Biochemist: The target is a roadblock/LC7 domain-containing protein from Flavobacteriaceae, possibly just one domain of it: MHPLLQISMIDLNKLKEETGANIVVIADKDGKIIDSINTEYSKNLALMGQAAFSMCNNLLNDISSSSLDQLIARSADNYFIVNKIKSDNLVLIASDNLSRFGLVLKYMNSINNKY

The starting binder is an antibody Fv: VH: QVQLQQSGAELARPGASVKLSCKASGYGSLYTFINWVKQRTGQGLEWIGEIHPLLGKTYYNEKFKGKATLTADKSSSTAYMQLSSLTSEDSAVYFCTRPYLNFGKGATGFAYWGQGTLVTVSA VL: QAVVTQESALTTSPGETVTLTCRSSTGAITTSNSPNWVQEKPDHLFTGLIGGTSNRAPGVPARFSGSLIGDKAALTITGAQTEDEAIYFCALEYNYLYVFGGGTKLTVL

Structure prediction before any mutation:
């Protein structure tokens, strides 16, 4: 019960404002959207992001028997971040504002401490 | 430039099956859902379902579960739709369509369309 | 099953502003329904115009705009042109599933 209440208490508008992200998504462990601001693009990001997260998690488990907590993918023009929170749900953001990357990462790391 | 090339017209008998293809090219062809849409003559559009060509994930209109089966071949960027147990109600033009995904501003879910494939079911 | 309803026909003139509407049987349309607008011209020439309520597809003229008005989704053509004579379909998303409206035949005299 508490994990779902904690997820429902995540304010997506605040998350978008604080990160400056173009896309903000909460998804379940299978990549199905629980909540998002940009629904149509968010469906594709959630599915693809979960798949990438799962593959990287499997590789990390094979290498070191560790669980993946966060996936970061960055290019010259944009990045996305996928955080696994306590409920095994995913918080995904995508952004084209690289100047805020450090602040966004710090904010995304703080989400894992709270949820 | 995005292109969706569909297979040619099909003539089939009741009870048969046909398999339609939609070859997608251009940016994002593997990384977005391919949607299938039915249009009977003089009627509107019915959304059949969608498939993600890379990941194989599908969603179906309940009306078409058991009628339509969506598959994809990621190596050739081709989506397929098989229509089974054909009846005259399946006679229609079938389209594939895919979104334009605009990072930063959202998406257009049905931006690009194939030319359509006519399926005629006759005794 | 949700039903998506559109005007069956509308008539406008070159230079006029015309608004097409899209209504959901389930209640007020929101951005969660991802309203999409698609144009059909003769010989099954389909072009996506708008998605996610208001996002124009590449190459779509700026005279086409999408919005929510009251409980409905709307496609507005500001300064209609003769080549805009077409059938316009809206589509609404319900939990990953799309439903198309019946289409609006727009005549431009």
């Amino acid at each position: 019960m508490h994990p779902l209440l904690q997820i429902s208490m995540i304010d997506l508008n605040k998350l978008k404002e604080e990160t400056g992200a173009n896309i903000v998504v909460i998804a379940d462990k299978d990549g199905k959207i629980i909540d998002s601001i940009n629904t149509e693009y968010s469906k594709n990001l959630a599915l693809m992001g979960q798949a990438a997260f799962s593959m990287c998690n499997n590789l990390l488990n094979d290498i070191s028997s560790s669980s993946l907590d966060q996936l970061i993918a960055r290019s010259a023009d944009n990045y996305f971040i996928v955080n696994k929170i306590k409920s095994d749900n995913l918080v995904l953001i995508a952004s084209d504002n690289l100047s805020r990357f450090g602040l966004v990462l710090k904010y995304m790391n703080s989400i894992n401490n709270k949820y | 430039q995005v292109q969706l090339q569909q297979s040619g017209a099909e003539l089939a008998r009741p009870g048969a099956s046909v398999k339609l293809s939609c070859k997608a090219s251009g940016y994002g062809s593997l990384y977005t859902f391919i949607n299938w849409v039915k249009q009977r003559t003089g009627q509107g559009l019915e959304w059949i379902g969608e498939i993600h060509p890379l990941l194989g994930k599908t969603y179906y209109n309940e009306k078409f579960k058991g009628k339509a089966t969506l598959t994809a071949d990621k190596s050739s960027s081709t989506a397929y739709m098989q229509l089974s147990s054909l009846t005259s109600e399946d006679s229609a033009v079938y389209f594939c369509t895919r979104p334009y995904l605009n990072f930063g501003k959202g998406a257009t879910g049905f931006a690009y369309w194939g030319q359509g494939t006519l399926v005629t079911v006759s005794a | 099953q949700a039903v998506v309803t559109q005007e069956s026909a509308l008539t406008t003139s070159p230079g006029e502003t015309v608004t097409l509407t899209c209504r959901s049987s389930t209640g007020a349309i929101t951005t969660s329904n991802s309203p999409n607008w698609v144009q059909e011209k003769p010989d099954h020439l389909f072009t996506g115009l708008i998605g996610g309520t208001s996002n124009r597809a590449p190459g779509v003229p700026a005279r086409f705009s999408g919005s929510l008005i009251g409980d409905k989704a709307a496609l507005t053509i500001t300064g209609a042109q003769t080549e805009d004579e077409a059938i316009y379909f809206c589509a609404l998303e319900y939990n990953y599933l799309y439903v198309f409206g019946g289409g609006t035949k727009l005549t431009v005299l």

Where do they meet?

Structural biologist: Every structure and binding change here is a computational prediction, not an observation. Numbering runs sequentially along each chain; H: and L: mark the binder's heavy and light chains, and unprefixed residues are the target's.

The site centres on a helical stretch from Thr39 to Ala51. Heavy-chain CDR1 and CDR2 cover Asn44, Leu47 and Met48, and H:Glu50 forms a salt bridge with Lys43. Heavy-chain CDR3 reaches across Tyr41 to a patch of strands and loops around Ile23 and Ala94. The light chain meets Glu40 and the Lys32 loop.

Biochemist: H:Thr32 only grazes Asn44. Is the H:p.Thr32Gly design a weaker or stronger partner?

Structural biologist: Apparently neither, in the prediction. Glycine also grazes Asn44, and although hydrogen bonds from H:Tyr31 to Asn44 and L:Tyr98 to Glu40 drop out, the threonine seems dispensable. The starting design remains the parent sequence, the best so far, on which each change is made.

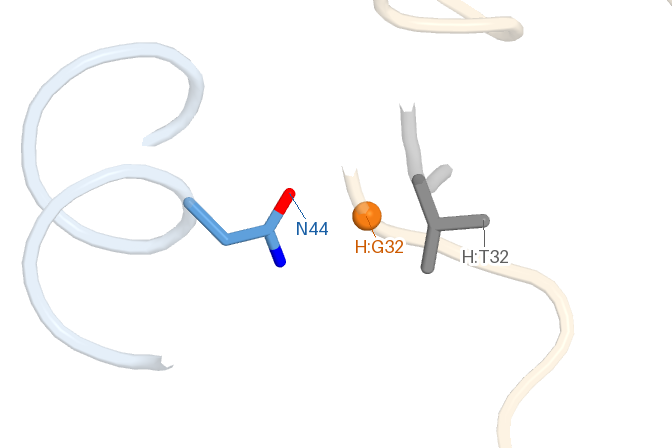
H:p.Thr32Gly beside Asn44, with the old side chain gray, the new one orange and target residues blue. Throughout, dashed lines are the polar contacts of just the one model drawn; the description keeps to bonds found in a majority of the models.

Biochemist: L:Tyr96 lies against Lys32 and Lys43 and hydrogen-bonds to the Ile33 backbone. I only have budget for improvements. Does L:p.Tyr96Leu qualify?

Structural biologist: It doesn't; predicted binding goes down. Leucine touches Ile33 and Lys43, with a backbone hydrogen bond to the latter, but loses Lys32 and the bond to Ile33. Tyrosine's reach and hydroxyl probably suit this loop better.

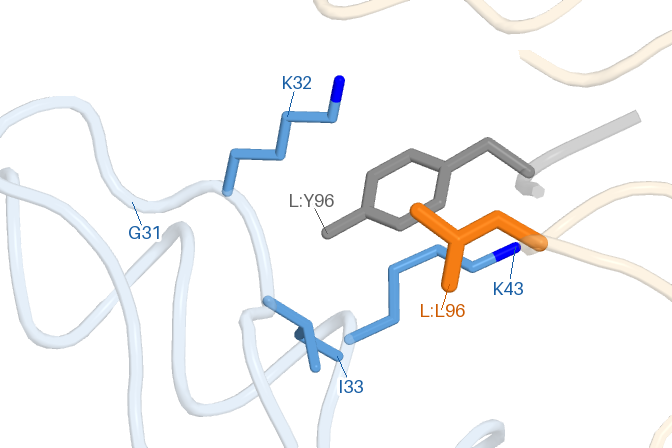
L:p.Tyr96Leu with Gly31, Lys32, Ile33 and Lys43.

Biochemist: In CDR1, L:Ser34 brushes Thr39 and Glu40, and L:Asn36 hydrogen-bonds to Glu40. Is binding better with L:p.Ser34Ala + L:p.Asn36Asp?

Structural biologist: No, it is modelled as about the same. Alanine skims Glu40, and aspartate puts a like charge beside it. A new hydrogen bond from L:Tyr98 to Lys43 may offset the repulsion.

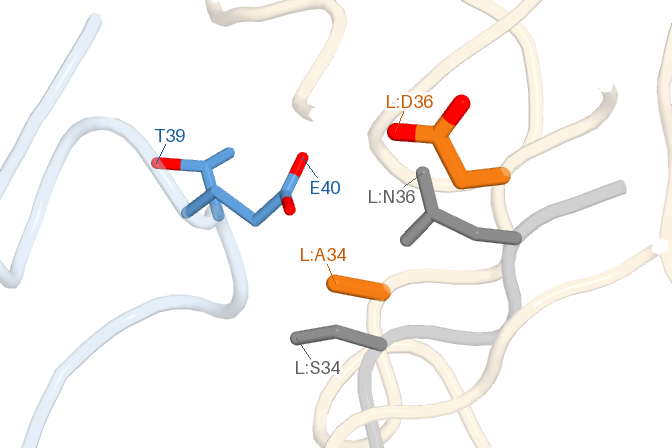
L:p.Ser34Ala + L:p.Asn36Asp near Thr39 and Glu40.

Biochemist: Take H:p.Tyr31Leu + H:p.Leu54Ile + H:p.Ala107Glu + L:p.Tyr96Lys. The old residues contact, respectively, Asn44, Met48, Glu40 with Tyr41, and the Lys32 loop with Lys43. My colleague expects poorer binding. Is that so?

Structural biologist: Yes, it is predicted to be far poorer, and the model cannot place the binder reliably. Glutamate near Glu40 and lysine among lysines could both repel, but no single change can be blamed.

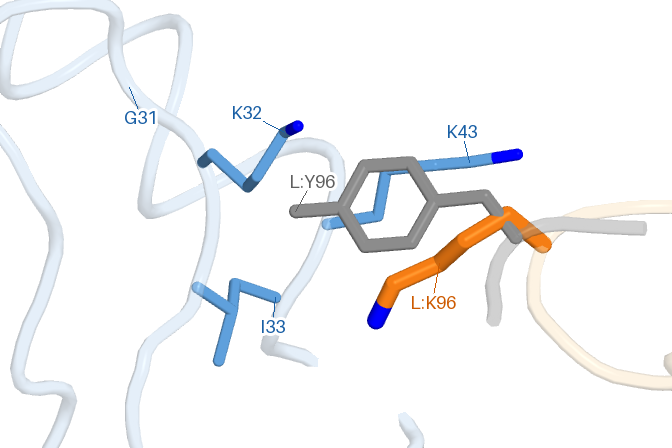
L:p.Tyr96Lys with Gly31, Lys32, Ile33 and Lys43.

Biochemist: H:Phe103 nestles among Asn22, Ile23, Tyr41, Asn78, Ala94, Ser95 and Asp96, while H:Gly104 grazes Asn22. How does H:p.Phe103Trp + H:p.Gly104Arg rank against the parent sequence?

Structural biologist: The variant is predicted to be stronger and becomes the parent sequence. Tryptophan keeps Tyr41, Asn78, Ala94 and Ser95, and arginine forms a salt bridge with Asp96. That charge pairing is a plausible source of the gain, though the changes come together.

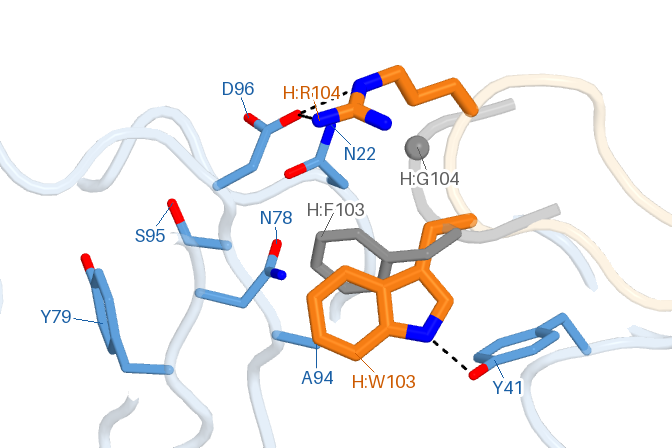
H:p.Phe103Trp + H:p.Gly104Arg with Asn22, Tyr41, Asn78, Ala94, Ser95 and Asp96.

Biochemist: L:Thr31 just brushes Thr39. Does L:p.Thr31Ser make a weaker or stronger partner?

Structural biologist: Neither, by the prediction. Serine is equally peripheral, so the missing methyl probably has little to do.

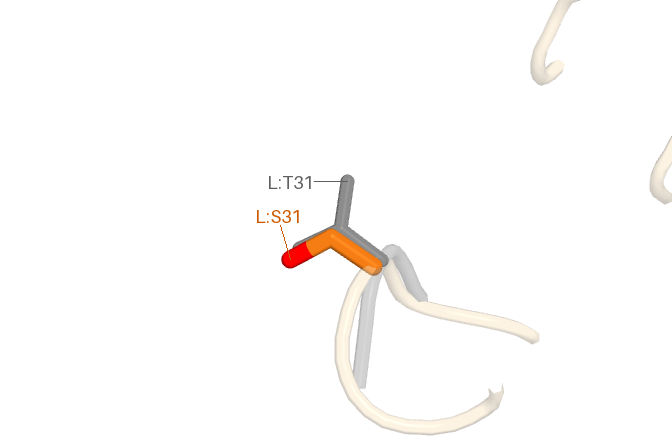
L:p.Thr31Ser, with no target residue close enough to draw.

Biochemist: H:Leu101 rests on Tyr41 and Asn44, H:Trp103 occupies the Ala94 patch, L:Pro35 has no consistent contact, and L:Tyr96 holds the Lys32 loop. Does H:p.Leu101Pro + H:p.Trp103Phe + L:p.Pro35Ala + L:p.Tyr96Asn earn a place in my budget?

Structural biologist: It doesn't; predicted binding falls sharply, with no trustworthy arrangement of the complex. Adding and removing prolines could reshape the loops, and asparagine lacks tyrosine's ring, but these causes cannot be separated.

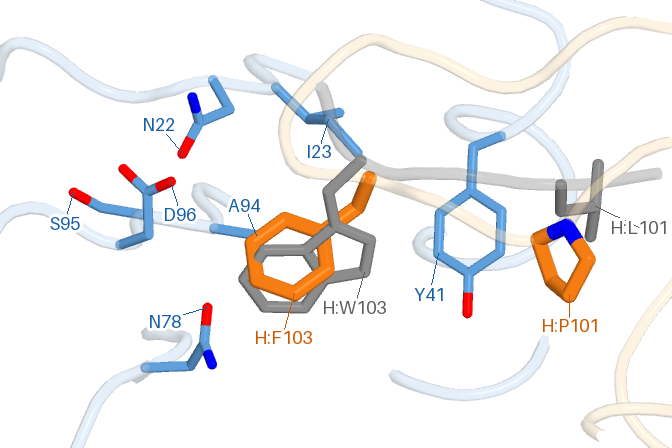
H:p.Leu101Pro + H:p.Trp103Phe with Asn22, Ile23, Tyr41, Asn78 and Ala94.

Biochemist: H:His52 hydrogen-bonds to Asn44 and touches Leu47 and Met48. H:Trp103 sits in its patch, L:Ser34 leans on Glu40, and the L:Gly52 backbone bonds to Glu40. Is binding better with H:p.His52Trp + H:p.Trp103His + L:p.Ser34Arg + L:p.Gly52His?

Structural biologist: No, it is computed to be much worse, and the binder's position is uncertain. Larger side chains may crowd the helix, while histidine may cover the patch poorly.

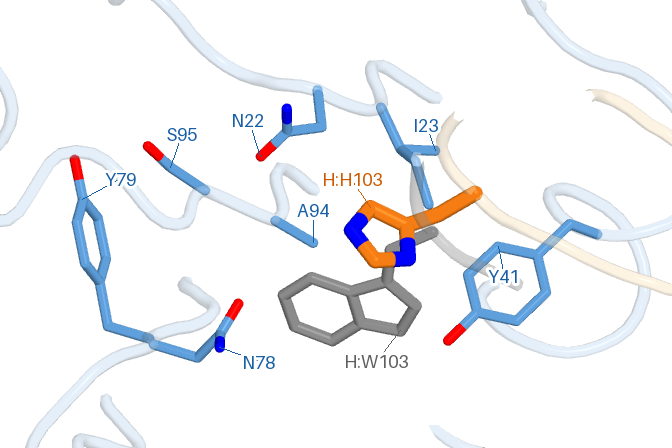
H:p.Trp103His with Asn22, Ile23, Tyr41, Asn78 and Ala94.

Biochemist: H:Gly109 makes only glancing contact with Glu40 in this parent sequence. Is my colleague right that H:p.Gly109Pro binds more poorly?

Structural biologist: No, predicted binding is comparable. Proline has no lasting target contact, and the L:Asn36 bond to Glu40 disappears, apparently at little cost.

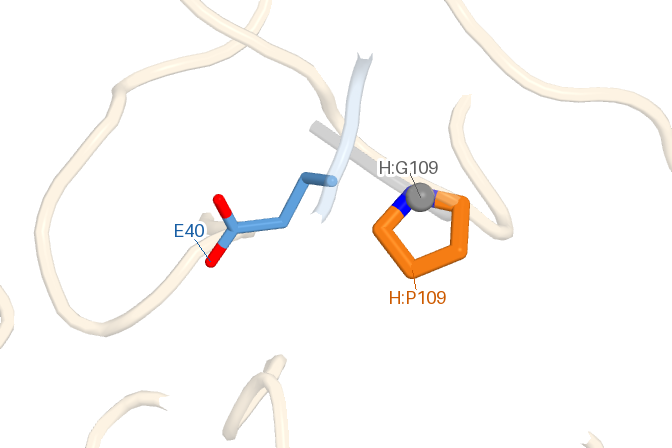
H:p.Gly109Pro near Glu40.

Biochemist: H:Thr32, H:Asn102 and L:Ser32 skim Asn44, Tyr41 and Thr39 respectively, and L:Tyr96 still holds the Lys32 loop. Which ranks higher, H:p.Thr32Ile + H:p.Asn102Tyr + L:p.Ser32Glu + L:p.Tyr96Trp or the parent sequence?

Structural biologist: The parent sequence, by a wide predicted margin. The variant has no dependable binding geometry to explain why. Tryptophan may not reproduce tyrosine's bond to Ile33, but the other changes could matter too.

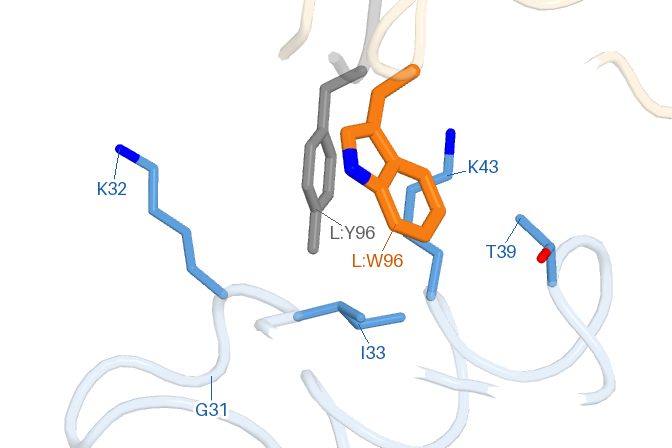
L:p.Tyr96Trp with Lys32, Ile33, Thr39 and Lys43.

Biochemist: L:Glu93, in CDR3, hardly reaches Thr39. Is L:p.Glu93Phe a weaker or stronger partner?

Structural biologist: Stronger, the model suggests, and it is carried forward. The ring settles against Thr39. It likely helps by burying surface, and perhaps by removing a negative charge from the neighbourhood of Glu40.

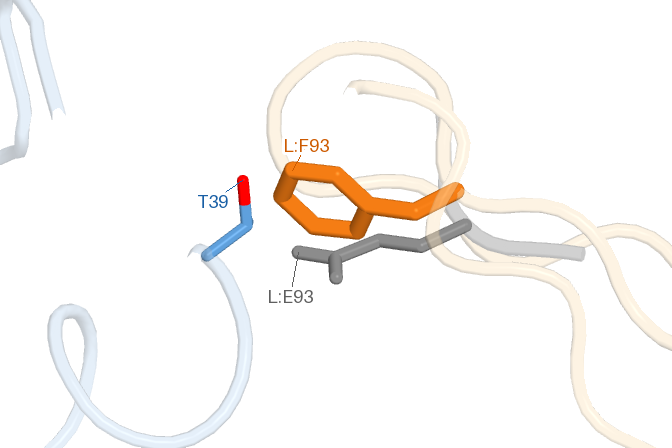
L:p.Glu93Phe beside Thr39.

Biochemist: The H:Gly109 backbone now bonds to Glu40, and L:Tyr96 retains Lys32, Ile33 and Lys43. Does H:p.Gly109Ser + L:p.Tyr96Glu qualify as an improvement?

Structural biologist: It doesn't; modelled binding drops. Serine adds a hydrogen bond to Glu40 and glutamate forms a salt bridge with Lys32, but position L:96 loses Ile33 and Lys43, and H:Ala107 leaves Tyr41. Given the leucine result, I suspect that charge pairing cannot replace the tyrosine's fit.

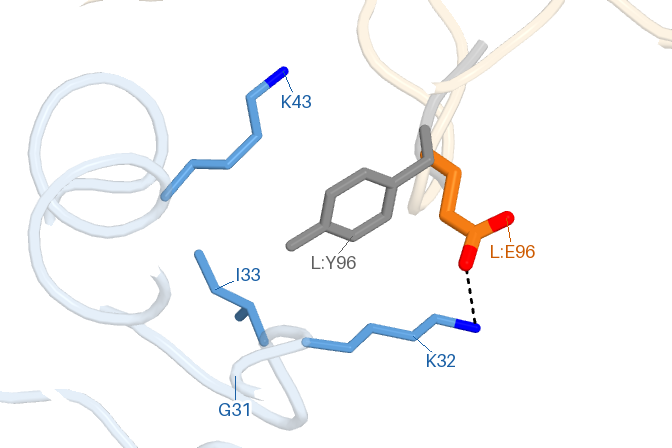
L:p.Tyr96Glu with Gly31, Lys32, Ile33 and Lys43.

Biochemist: H:Tyr100 and H:Gly106 have no regular target contacts, H:Trp103 covers its patch and Tyr41, and H:Gly109 bonds to Glu40. Is binding better with H:p.Tyr100Asp + H:p.Trp103Phe + H:p.Gly106Tyr + H:p.Gly109His?

Structural biologist: Yes, it is predicted to be better, making this the parent sequence. H:Tyr106 lies against Tyr41 and adds a backbone hydrogen bond, while H:Phe103 gives up Tyr41 and reaches Ile23. H:His109 and L:Phe93 meet Glu40, and H:Asp100 stays off the target. H:Ala107 loses its packing and L:Gly52 its hydrogen bond. Sharing Tyr41 and the patch between separate rings may help, but no change is isolated.

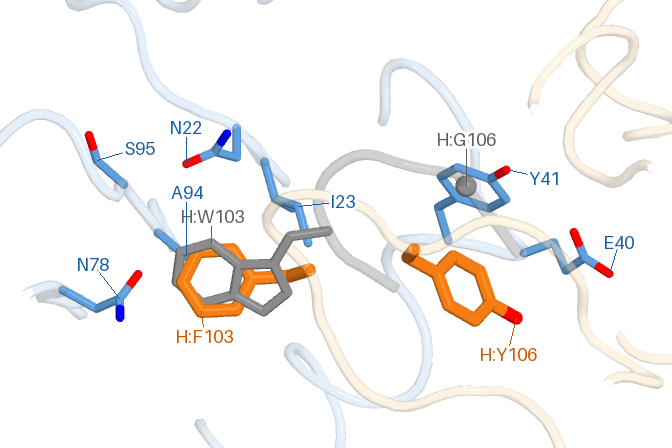
H:p.Trp103Phe + H:p.Gly106Tyr with Asn22, Ile23, Glu40, Tyr41 and Ala94.

Biochemist: H:Leu101 now only brushes Asn44, and H:Arg104 rests against Asp96. My colleague thinks H:p.Leu101Tyr + H:p.Arg104Lys binds more poorly. Your opinion?

Structural biologist: No, the predictions are comparable, so the parent sequence stays. Tyrosine contacts Asn44, and lysine forms a salt bridge with Asp96. Either positive side chain seems to serve.

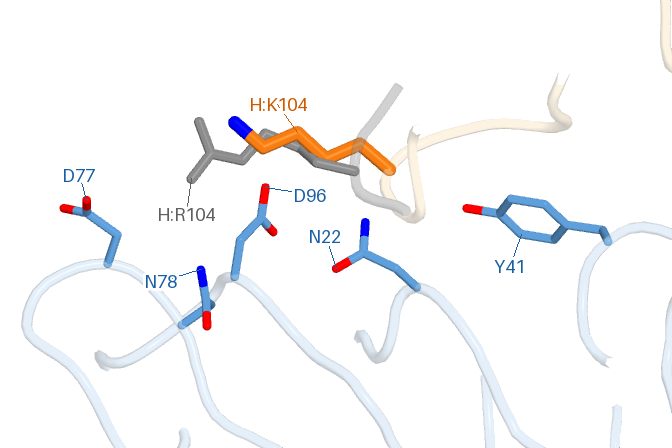
H:p.Arg104Lys with Asn22, Asp77, Asn78 and Asp96.

Biochemist: L:Tyr98 touches Glu40 and hydrogen-bonds to it. How does L:p.Tyr98Phe rank against the parent sequence?

Structural biologist: The parent sequence is predicted to bind far more strongly. Phenylalanine still touches Glu40 but has no hydroxyl to bond with, and L:Tyr96 loses Lys32 and Thr39. The hydroxyl may steady this whole loop. The bond drops out of some earlier models without a penalty, so its loss alone may not explain the fall.

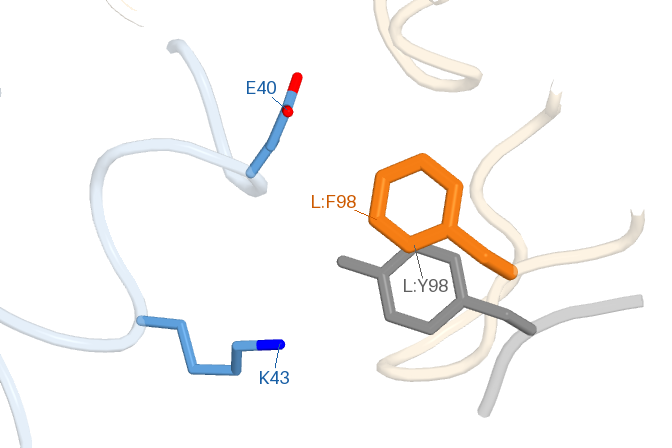
L:p.Tyr98Phe with Glu40 and Lys43.

Biochemist: H:Phe33 contacts Lys43 and Leu47, H:Arg104 meets Asp96, H:Tyr106 holds Tyr41, and L:Phe93 covers Thr39 and Glu40. Is H:p.Phe33Tyr + H:p.Arg104Ser + H:p.Tyr106Gly + L:p.Phe93Leu weaker or stronger?

Structural biologist: Much weaker, according to the model. H:Tyr33 loses Leu47, glycine abandons Tyr41, and leucine scarcely reaches Thr39, although serine hydrogen-bonds to Asp96. H:His109 and L:Tyr98 also stop packing against Glu40. The scattered losses probably add up.

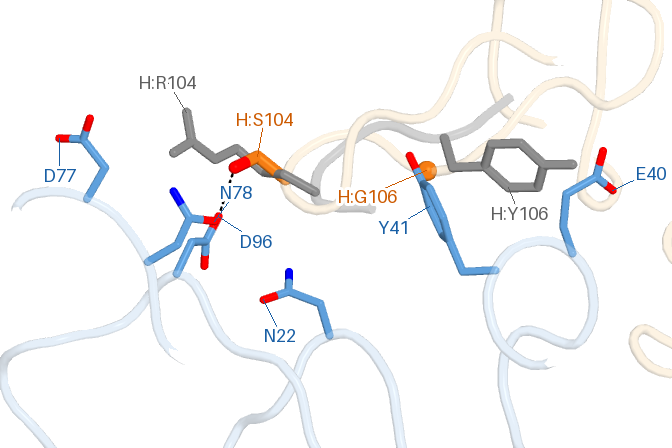
H:p.Arg104Ser + H:p.Tyr106Gly with Glu40, Tyr41, Asn78 and Asp96.

Biochemist: H:Leu54 touches Met48, H:Phe103 occupies the Ala94 patch, H:Arg104 meets Asp96, and framework residue L:Gly51 grazes Tyr41. Does H:p.Leu54Phe + H:p.Phe103Tyr + H:p.Arg104Tyr + L:p.Gly51Ser make my budget?

Structural biologist: It doesn't; predicted binding is flat. H:Tyr104 takes over the patch, hydrogen-bonding to Asn78 and the Ser95 backbone, while H:Tyr103 shifts to Ile23, Asn44 and Leu45. Serine bonds to Tyr41, but H:Phe54 loses Met48 and H:His109 loses Glu40. Gains and losses seem to cancel, with a ring still in the patch.

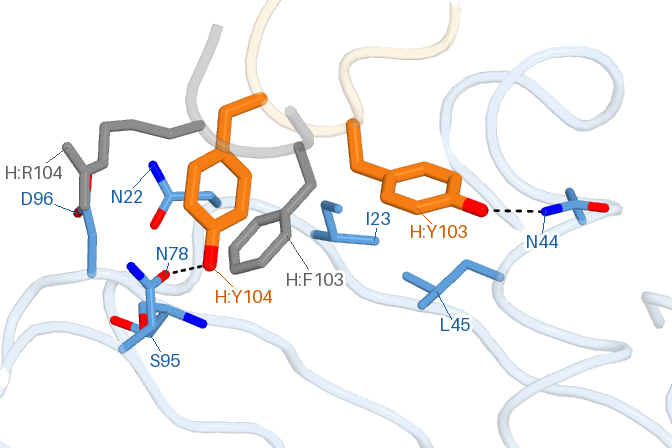
H:p.Phe103Tyr + H:p.Arg104Tyr with Asn22, Ile23, Asn44, Leu45, Asn78, Ser95 and Asp96.

Biochemist: Which design is best overall?

Structural biologist: The one carrying H:p.Tyr100Asp + H:p.Gly104Arg + H:p.Gly106Tyr + H:p.Gly109His + L:p.Glu93Phe, with H:103 back at phenylalanine. It is predicted to bind far better than the start, and its interface is modelled with confidence.

Its sequence is: VH: QVQLQQSGAELARPGASVKLSCKASGYGSLYTFINWVKQRTGQGLEWIGEIHPLLGKTYYNEKFKGKATLTADKSSSTAYMQLSSLTSEDSAVYFCTRPDLNFRKYATHFAYWGQGTLVTVSA VL: QAVVTQESALTTSPGETVTLTCRSSTGAITTSNSPNWVQEKPDHLFTGLIGGTSNRAPGVPARFSGSLIGDKAALTITGAQTEDEAIYFCALFYNYLYVFGGGTKLTVL

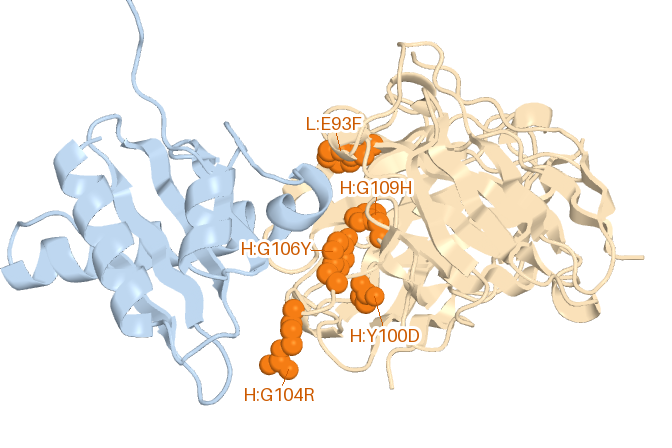
The final complex, with the target pale blue, the binder pale orange and side chains that differ from the start as orange spheres.

Biochemist: So what does this target want from a binder?

Structural biologist: The predictions favor aromatic rings: H:Phe103 in the Ile23 and Ala94 patch, H:Tyr106 against Tyr41, and L:Phe93 on Thr39. Only the last is shown to help as a lone change. They favor tyrosine specifically at L:96, for the Lys32 loop, and at L:98, for Glu40. Arginine or lysine at H:104 suits Asp96, though a rearranged loop manages with tyrosine.

The best model also keeps H:Phe33, H:His52, H:Leu54 and H:Leu55 over the hydrophobic Leu47 and Met48 face, and H:Glu50 paired with Lys43, although none is tested alone.

The predictions argue against removing the L:Tyr98 hydroxyl, replacing L:Tyr96 even for a salt bridge, or stripping several contacting rings at once. Trimming peripheral side chains such as H:Thr32 and L:Thr31 is expected to gain nothing.